# Side-chain recognition between a minibinder and a DUF3263 protein

The target was a bacterial DUF3263 domain-containing protein.

Target sequence: MDKNKEKIYRQLMWDYNISPEEVDKLIKGEAKFAGHYDINNLFRKMLESFPWFIILQIFEIDVIQKLLTDKTINKLRMPDLRNKYKYVKNRLQEIIPTPK

Starting binder sequence: MKKLTKEQKEKLFIKLIILIVLYYKDGGHTAEEIEKLYKRNKKAIENDEELVIDKKDVKPSPFTKIILKKIKELKKLRKKFAEEN

Predicted structure:
């Protein structure tokens, strides 16, 4: 895990005693949880915590497309943020073939 | 201007979409402004034309420098692809 990702994960988990290593394992699919966060809840926390360019540093675009669902978007706290990520979701569908 | 391959255009479209979302999510632009920029530059890629986006299309924000950097990177990539062909 590089130092940039470590800093991002420490900032992400400012409010819980969850290590950057635990976050990294969840994102890599090596664990099902980091503390009480599954991958969908972690992704939502990241969307609310960081600008888009940080999200792009952590997740591959195809992973973002799979995680950025209407269910996740509708749980975002701010209406403006929900609108922006709905636009992102629709735009990403144009560049990544939808899996069957 | 040299024609780009389908694969090169697909790579540019991915980068364009990432840039356009950055404009919208981080850059303080309206959805209408973003769609106009997106459609214009998508057409330019499809037609083997130069990208029609530069620093005057970027509103001042905490992310202006990052957005300008991404614009430069996208234009450099297009130039590199054109030179490879």

However plausible they seem, all structures and binding effects described here were predicted rather than measured.

## The isoleucines of the binder's first helix

The first mutant changed Ile17 to Tyr in helix 1. The starting binder served as the template, meaning the best design so far, but it could not be placed reliably on the target, so the contacts of Ile17 were unknown. In a word, predicted binding was worse. The mutant's placement was also uncertain, and no contact could explain the loss.

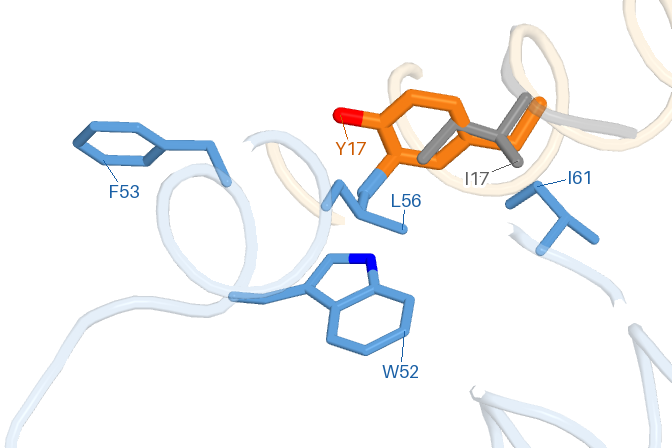
Ile17 to Tyr, with the old binder laid onto the new pose, showing the old side chain in gray, the new one in orange and target Trp52, Phe53, Leu56 and Ile61 in blue. The close-ups each come from a single predicted structure, whose polar contacts are dashed; only those that persist from model to model count as bonds in the text.

One residue along, Ile18 to Leu moved the branch point of a side chain whose partners were likewise undefined. The computed outcome was no real change in binding, and the template was retained. No dependable arrangement emerged, although the similar size and hydrophobicity of the two isomers may account for the tie.

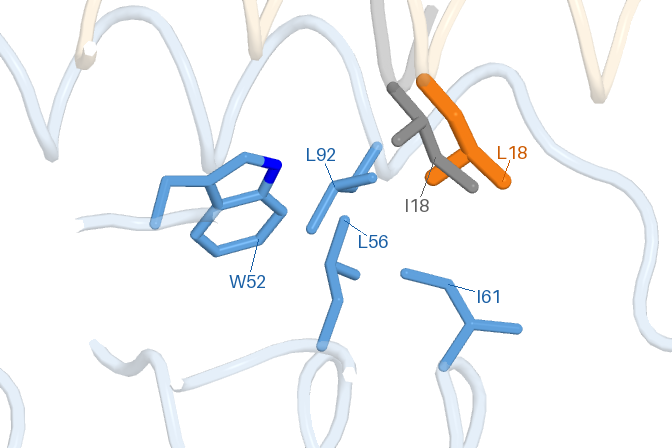
Ile18 to Leu beside target Trp52, Leu56, Ile61 and Leu92.

Ile14 to Met put a flexible, unbranched chain a turn earlier in the helix, where the isoleucine had no assignable contacts. The calculation suggested unchanged binding, and the edit was set aside. Met14 did rest against target Ile95 in the model, but this nonpolar contact apparently brought no net advantage.

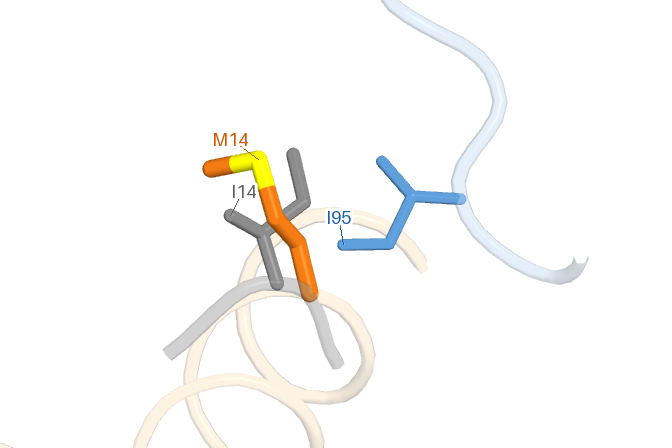
Ile14 to Met beside target Ile95.

## The second helix and the end of the first

In binder helix 2, Glu35 to Asp shortened an acidic side chain with no established partner. Predicted engagement of the target was comparable to that of the template, which stayed in place. The complex remained poorly defined; keeping the negative charge may have made this a mild substitution.

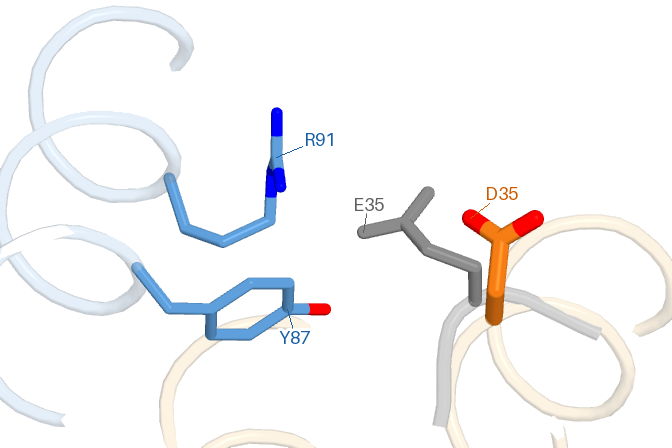
Glu35 to Asp with target Tyr87 and Arg91.

Tyr24 to Glu replaced an aromatic ring late in helix 1, its contacts still unknown, with a carboxylate. The edit made modelled binding weaker. Glu24 could not be located against the target with any certainty, so the loss of a broad packing surface was only a possible cause.

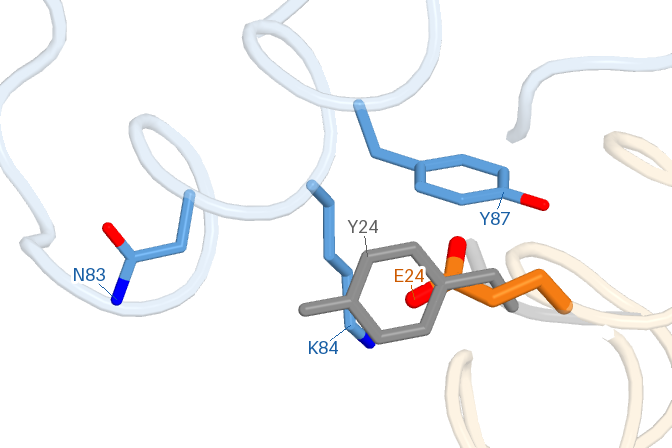
Tyr24 to Glu with target Asn83, Lys84 and Tyr87.

Asp26 to Phe made the opposite kind of exchange, acid for aromatic, at another helix 1 position without defined partners. It was expected to weaken binding. The model offered no trustworthy contacts for the ring, leaving open whether the added bulk or the missing carboxylate was responsible.

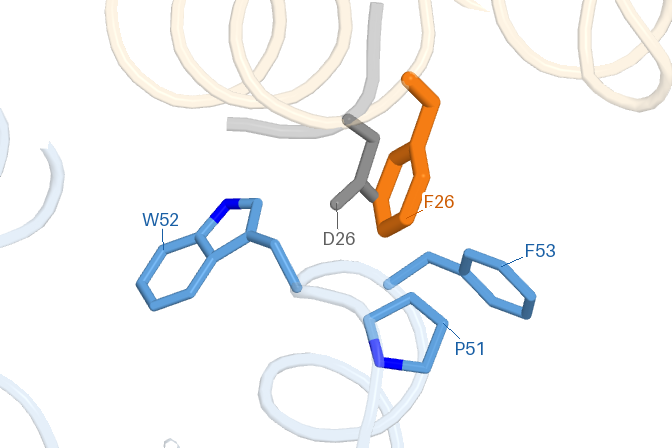
Asp26 to Phe with target Pro51, Trp52 and Phe53.

Glu35 to Trp returned to the unplaced glutamate of helix 2, this time substituting a large indole. The prediction, put briefly, was worse. Again there was no reliable geometry to inspect. Since aspartate had been tolerated, the position may have preferred an acid, or simply a smaller residue.

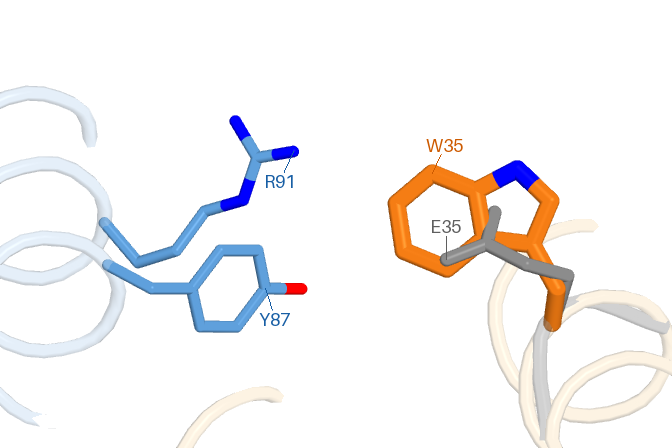
Glu35 to Trp, with the old binder laid onto the new pose, near target Tyr87 and Arg91.

Lys25 to Ile exchanged a long, positively charged side chain in helix 1, also without known contacts, for a branched hydrocarbon. The outcome was a large gain in predicted binding, and this mutant became the template. The binder now took up a well-defined position, with Ile25 against target Trp52, Lys84, Tyr85 and Val88. Two aromatic rings, a valine and the aliphatic stem of a lysine offer largely nonpolar surroundings. Isoleucine probably suited them, whereas the binder's lysine would have had to shed water and approach a like charge.

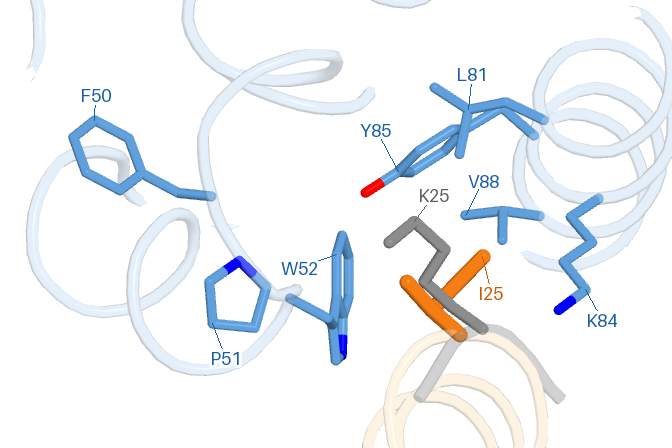
Lys25 to Ile among target residues including Trp52, Lys84, Tyr85 and Val88.

## Around target Trp52 and Phe53

Val21 to Leu enlarged a helix 1 residue that lay against target Trp52 and Val88. Evaluation of the mutant suggested poorer binding, so valine stayed. Leu21 kept both partners and reached target Tyr87, but the hydrogen bond from target Trp52 to the backbone of binder Ile18 disappeared. The larger side chain probably crowded a place where the helix needed to approach closely.

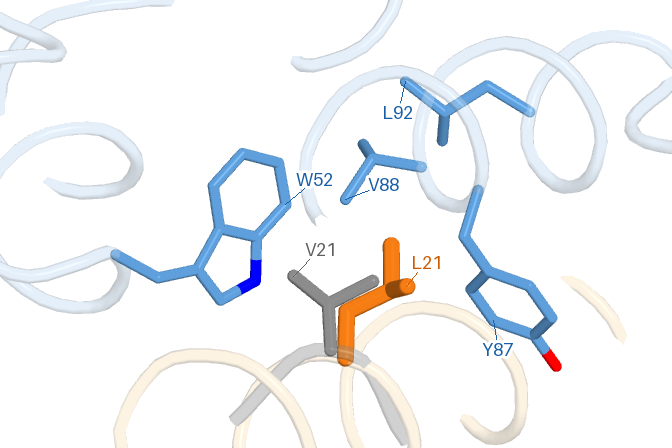
Val21 to Leu with target Trp52, Tyr87, Val88 and Leu92.

In binder helix 3, Phe63 to Tyr added a hydroxyl to a ring that touched target Pro51 and Phe53. Modelled engagement improved relative to the template, and the edit was carried forward. Tyr63 touched the same residues, so the contacts did not explain the gain. A ring with a polar tip might have been better suited to a partly exposed site.

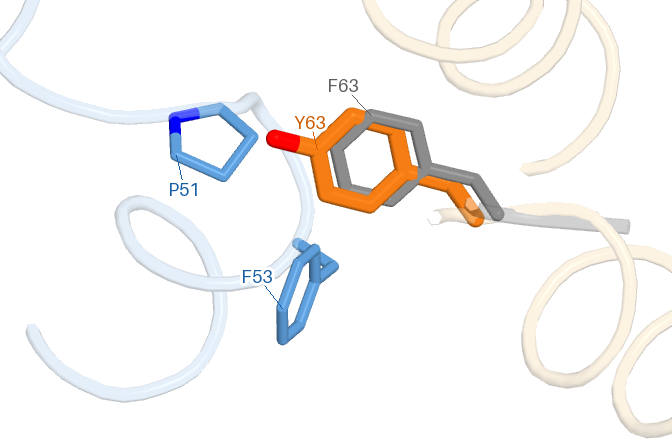
Phe63 to Tyr beside target Pro51 and Phe53.

Leu22 to Tyr introduced a ring into helix 1 where leucine had met target Trp52 and Phe53. It made predicted binding no different to speak of, and leucine was kept. Tyr22 preserved those contacts and extended to target Leu56. The position seemed to have room for a larger residue, with the extra packing perhaps offset by the cost of accommodating a hydroxyl.

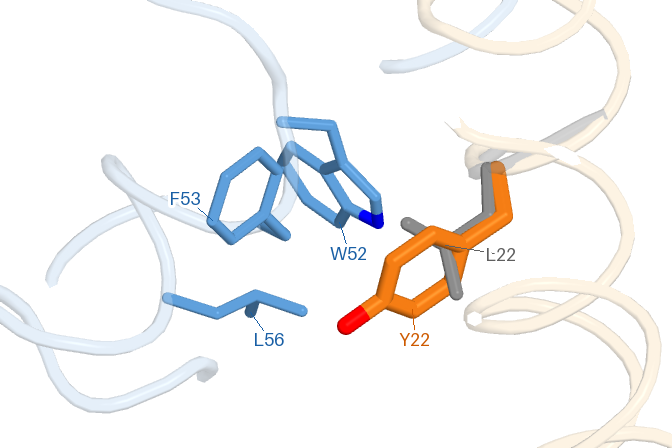
Leu22 to Tyr with target Trp52, Phe53 and Leu56.

## Binder positions 24 to 26

Ile25 to Val trimmed one carbon from the side chain lodged among target Trp52, Lys84, Tyr85 and Val88. The edit was expected to weaken binding greatly. Val25 still met Trp52 and Tyr85 but fell short of Lys84 and Val88, and a new contact between binder Phe13 and target Glu94 did not compensate. Hydrophobicity alone was apparently insufficient, because the side chain also had to span the site.

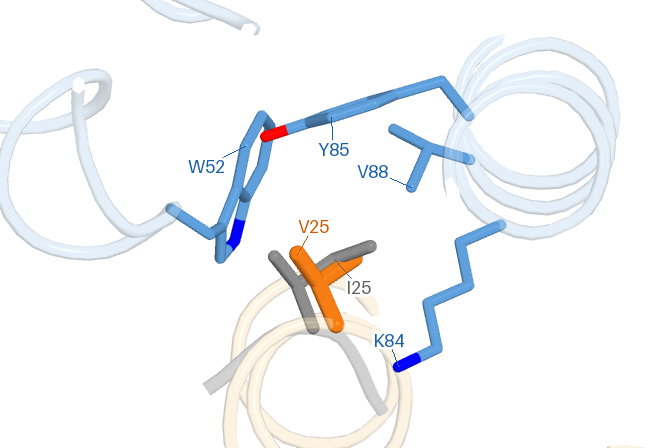
Ile25 to Val among target Trp52, Lys84, Tyr85 and Val88.

Tyr24 to Asp removed a ring that, in this template, lay against target Lys84 and Tyr87. In short, the predicted result was far worse. The binder no longer had a dependable position on the target. Together with the earlier glutamate mutant, this suggested that an acid could not replace aromatic packing here, even with a target lysine nearby.

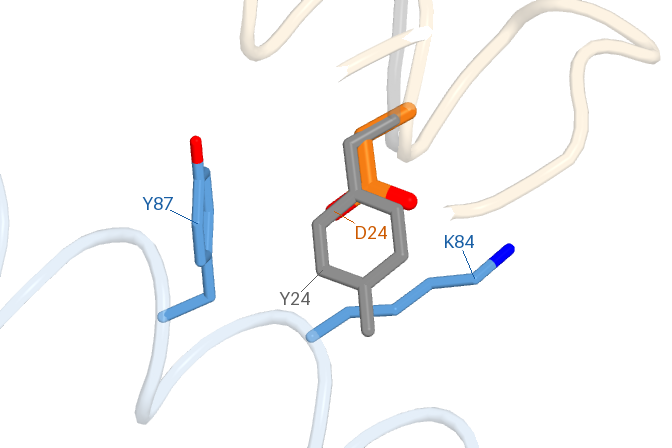
Tyr24 to Asp beside target Lys84 and Tyr87.

Asp26 to Asn altered a residue that touched target Pro51 and Trp52 and formed hydrogen bonds with the backbone of target Trp52 and Phe53. The computed outcome was a severe loss of binding, and the mutant could not be placed with confidence. Those backbone groups lie at the start of a target helix, where exposed amide hydrogens favor a negatively charged acceptor. Aspartate probably capped that helix in a way that neither its neutral counterpart nor the earlier phenylalanine could reproduce.

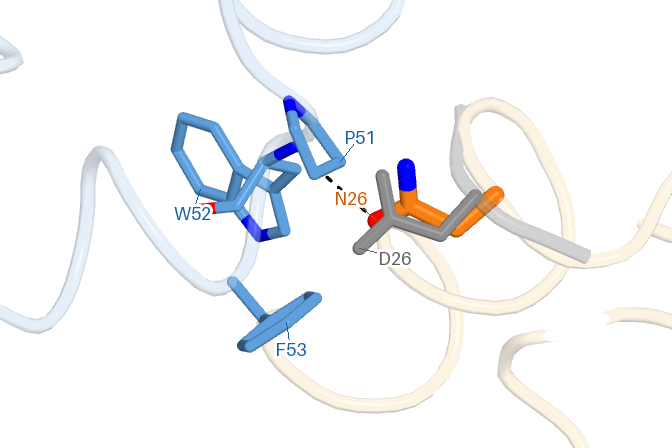
Asp26 to Asn beside target Pro51, Trp52 and Phe53.

## Aromatic residues of the second and third helices

Tyr38 to Asp changed a helix 2 residue that leaned on target Arg91 and formed a hydrogen bond with target Glu94. The calculation pointed to much poorer binding. Asp38 touched target Tyr87 and Arg91, making a hydrogen bond to the former and a salt bridge to the latter, but the whole binder shifted. Binder Ile18 gained contact with target Leu92 and Ile95, and binder Leu19 with target Leu56. Meanwhile binder Ile17 left target Arg91 and Ile95, and the Ile18 backbone lost its bond to target Trp52. The new charge pair apparently could not repay the loss of the ring and the original seating.

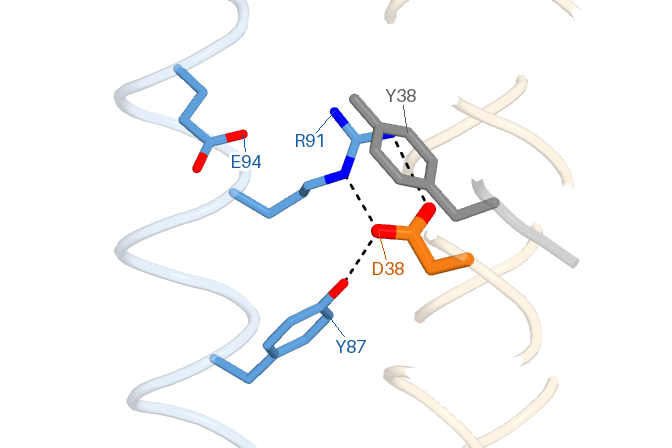
Tyr38 to Asp with target Tyr87, Arg91 and Glu94.

Tyr63 to Met substituted a flexible chain for the helix 3 ring that covered target Pro51 and Phe53. Predicted engagement was reduced, and the template kept its tyrosine. Met63 held on to Phe53 but lost Pro51. Both phenylalanine and tyrosine had reached the proline, suggesting that a flat aromatic face fitted this patch better.

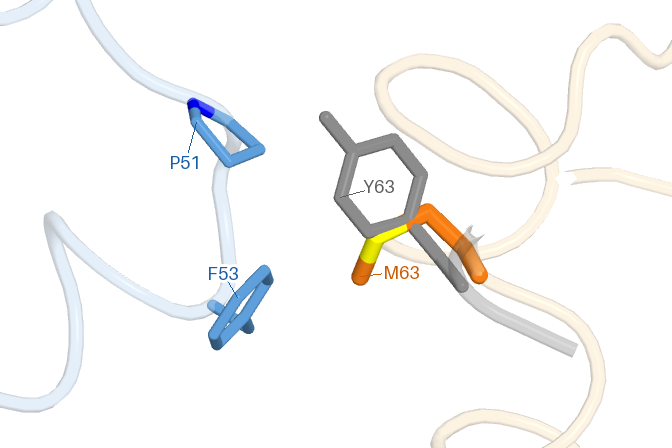
Tyr63 to Met beside target Pro51 and Phe53.

## The face of the first helix opposite target Val88

Val21 to Gly removed the side chain that had rested on target Trp52 and Val88. The edit made predicted binding much stronger, and the mutant became the template. Gly21 only grazed those residues, but binder Ile14 now reached target Ile61, and binder Ile17 reached target Leu92. Binder Ile25 lost contact with target Val88, and binder Glu35 gave up a salt bridge to target Arg91. Glycine usually destabilizes a helix, yet here it probably let helix 1 settle closer to the target. The order of preference, glycine over valine over leucine, fitted a site with very little room.

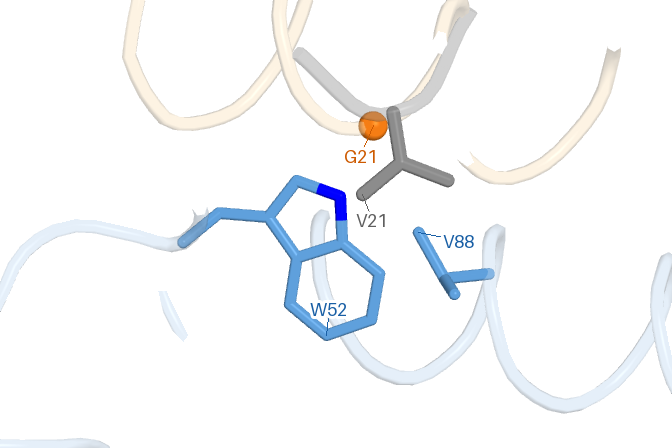
Val21 to Gly beside target Trp52 and Val88.

Ile25 to Val was then made in the glycine-containing template, where the isoleucine touched target Trp52, Lys84 and Tyr85. It was expected to weaken binding, though by less than before, and was not adopted. Val25 again retained Trp52 and Tyr85 while losing Lys84, consistent with a need for isoleucine's extra reach in both backgrounds.

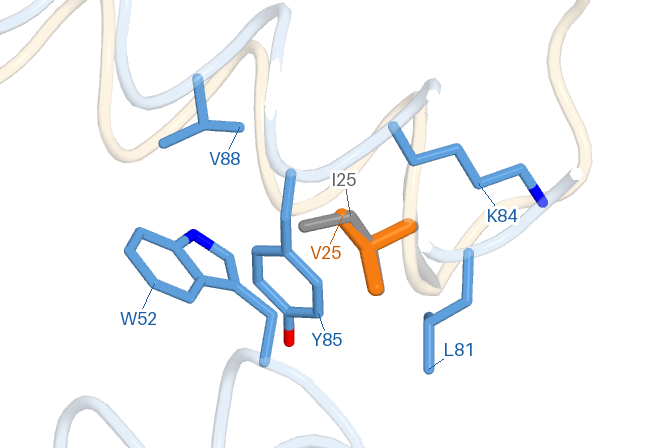
Ile25 to Val with target Trp52, Leu81, Lys84, Tyr85 and Val88.

Ile17 to Met lengthened a helix 1 side chain that nestled against target Arg91, Leu92 and Ile95. Summed up in a word, the prediction was worse. Met17 kept these partners and added target Val88, and the salt bridge between binder Glu35 and target Arg91 returned, so the contacts did not account for the decline. As tyrosine had also fared poorly here, a compact, branched residue may have fitted better than a longer one.

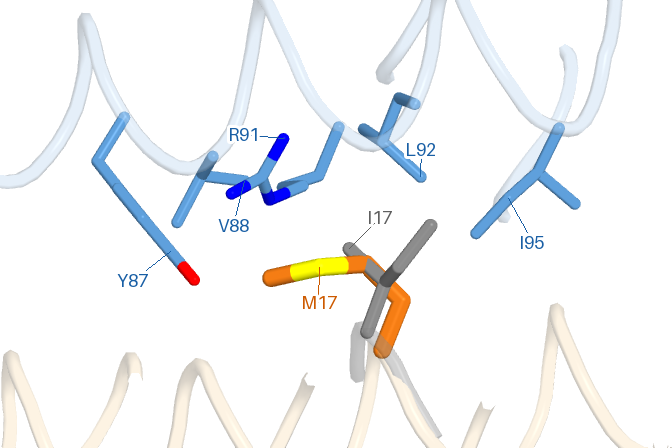
Ile17 to Met with target Tyr87, Val88, Arg91, Leu92 and Ile95.

## The interface as a whole

The best design of the series combined Lys25 to Ile, Phe63 to Tyr and Val21 to Gly. Its predicted binding was far better than that of the starting binder, and its interface was modelled with confidence.

Final binder sequence: MKKLTKEQKEKLFIKLIILIGLYYIDGGHTAEEIEKLYKRNKKAIENDEELVIDKKDVKPSPYTKIILKKIKELKKLRKKFAEEN

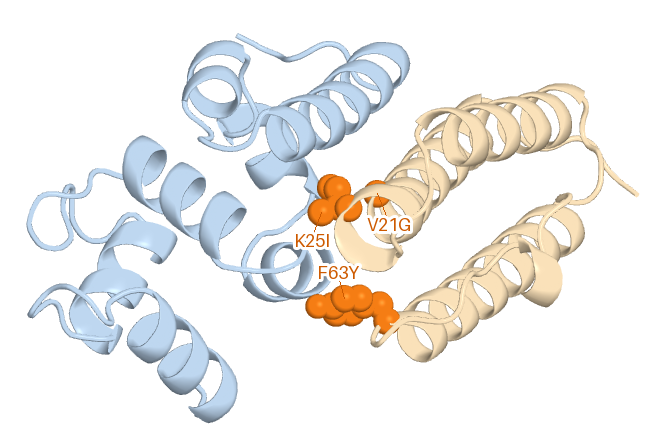
The final complex, with the target in pale blue, the binder in pale orange and the side chains that differ from the start as orange spheres.

The predictions favored a binder that laid a largely nonpolar helix close against the target. Binder Ile17 met target Arg91, Leu92 and Ile95, while binder Ile18 met target Leu56 and Ile61 and accepted a hydrogen bond from target Trp52 through its backbone. Binder Phe13, Ile14, Ile20 and Leu22 extended this surface. Along it, the preferred residues were glycine at position 21, where space seemed scarce, and isoleucine at position 25, long enough to span target Trp52, Lys84 and Tyr85.

Around that core, the models favored aspartate at binder position 26, bonded to the backbone of target Trp52 and Phe53. They also favored tyrosine at position 24 against target Lys84 and Tyr87, at position 38 against target Arg91, and at position 63 against target Pro51 and Phe53. Binder positions 14, 18, 22 and 35 each tolerated a substitution, although only position 22 was varied in a well-placed template.

The changes to avoid, by these predictions, were bulk at binder positions 21 and 35, longer residues at 17, lysine or a shortened chain at 25, loss of the carboxylate at 26, acids at 24 and 38, and loss of the ring at 63. Additional contacts and salt bridges were an unreliable guide, and predicted binding seemed to depend more on side chains sized to let the first helix sit snugly on the target.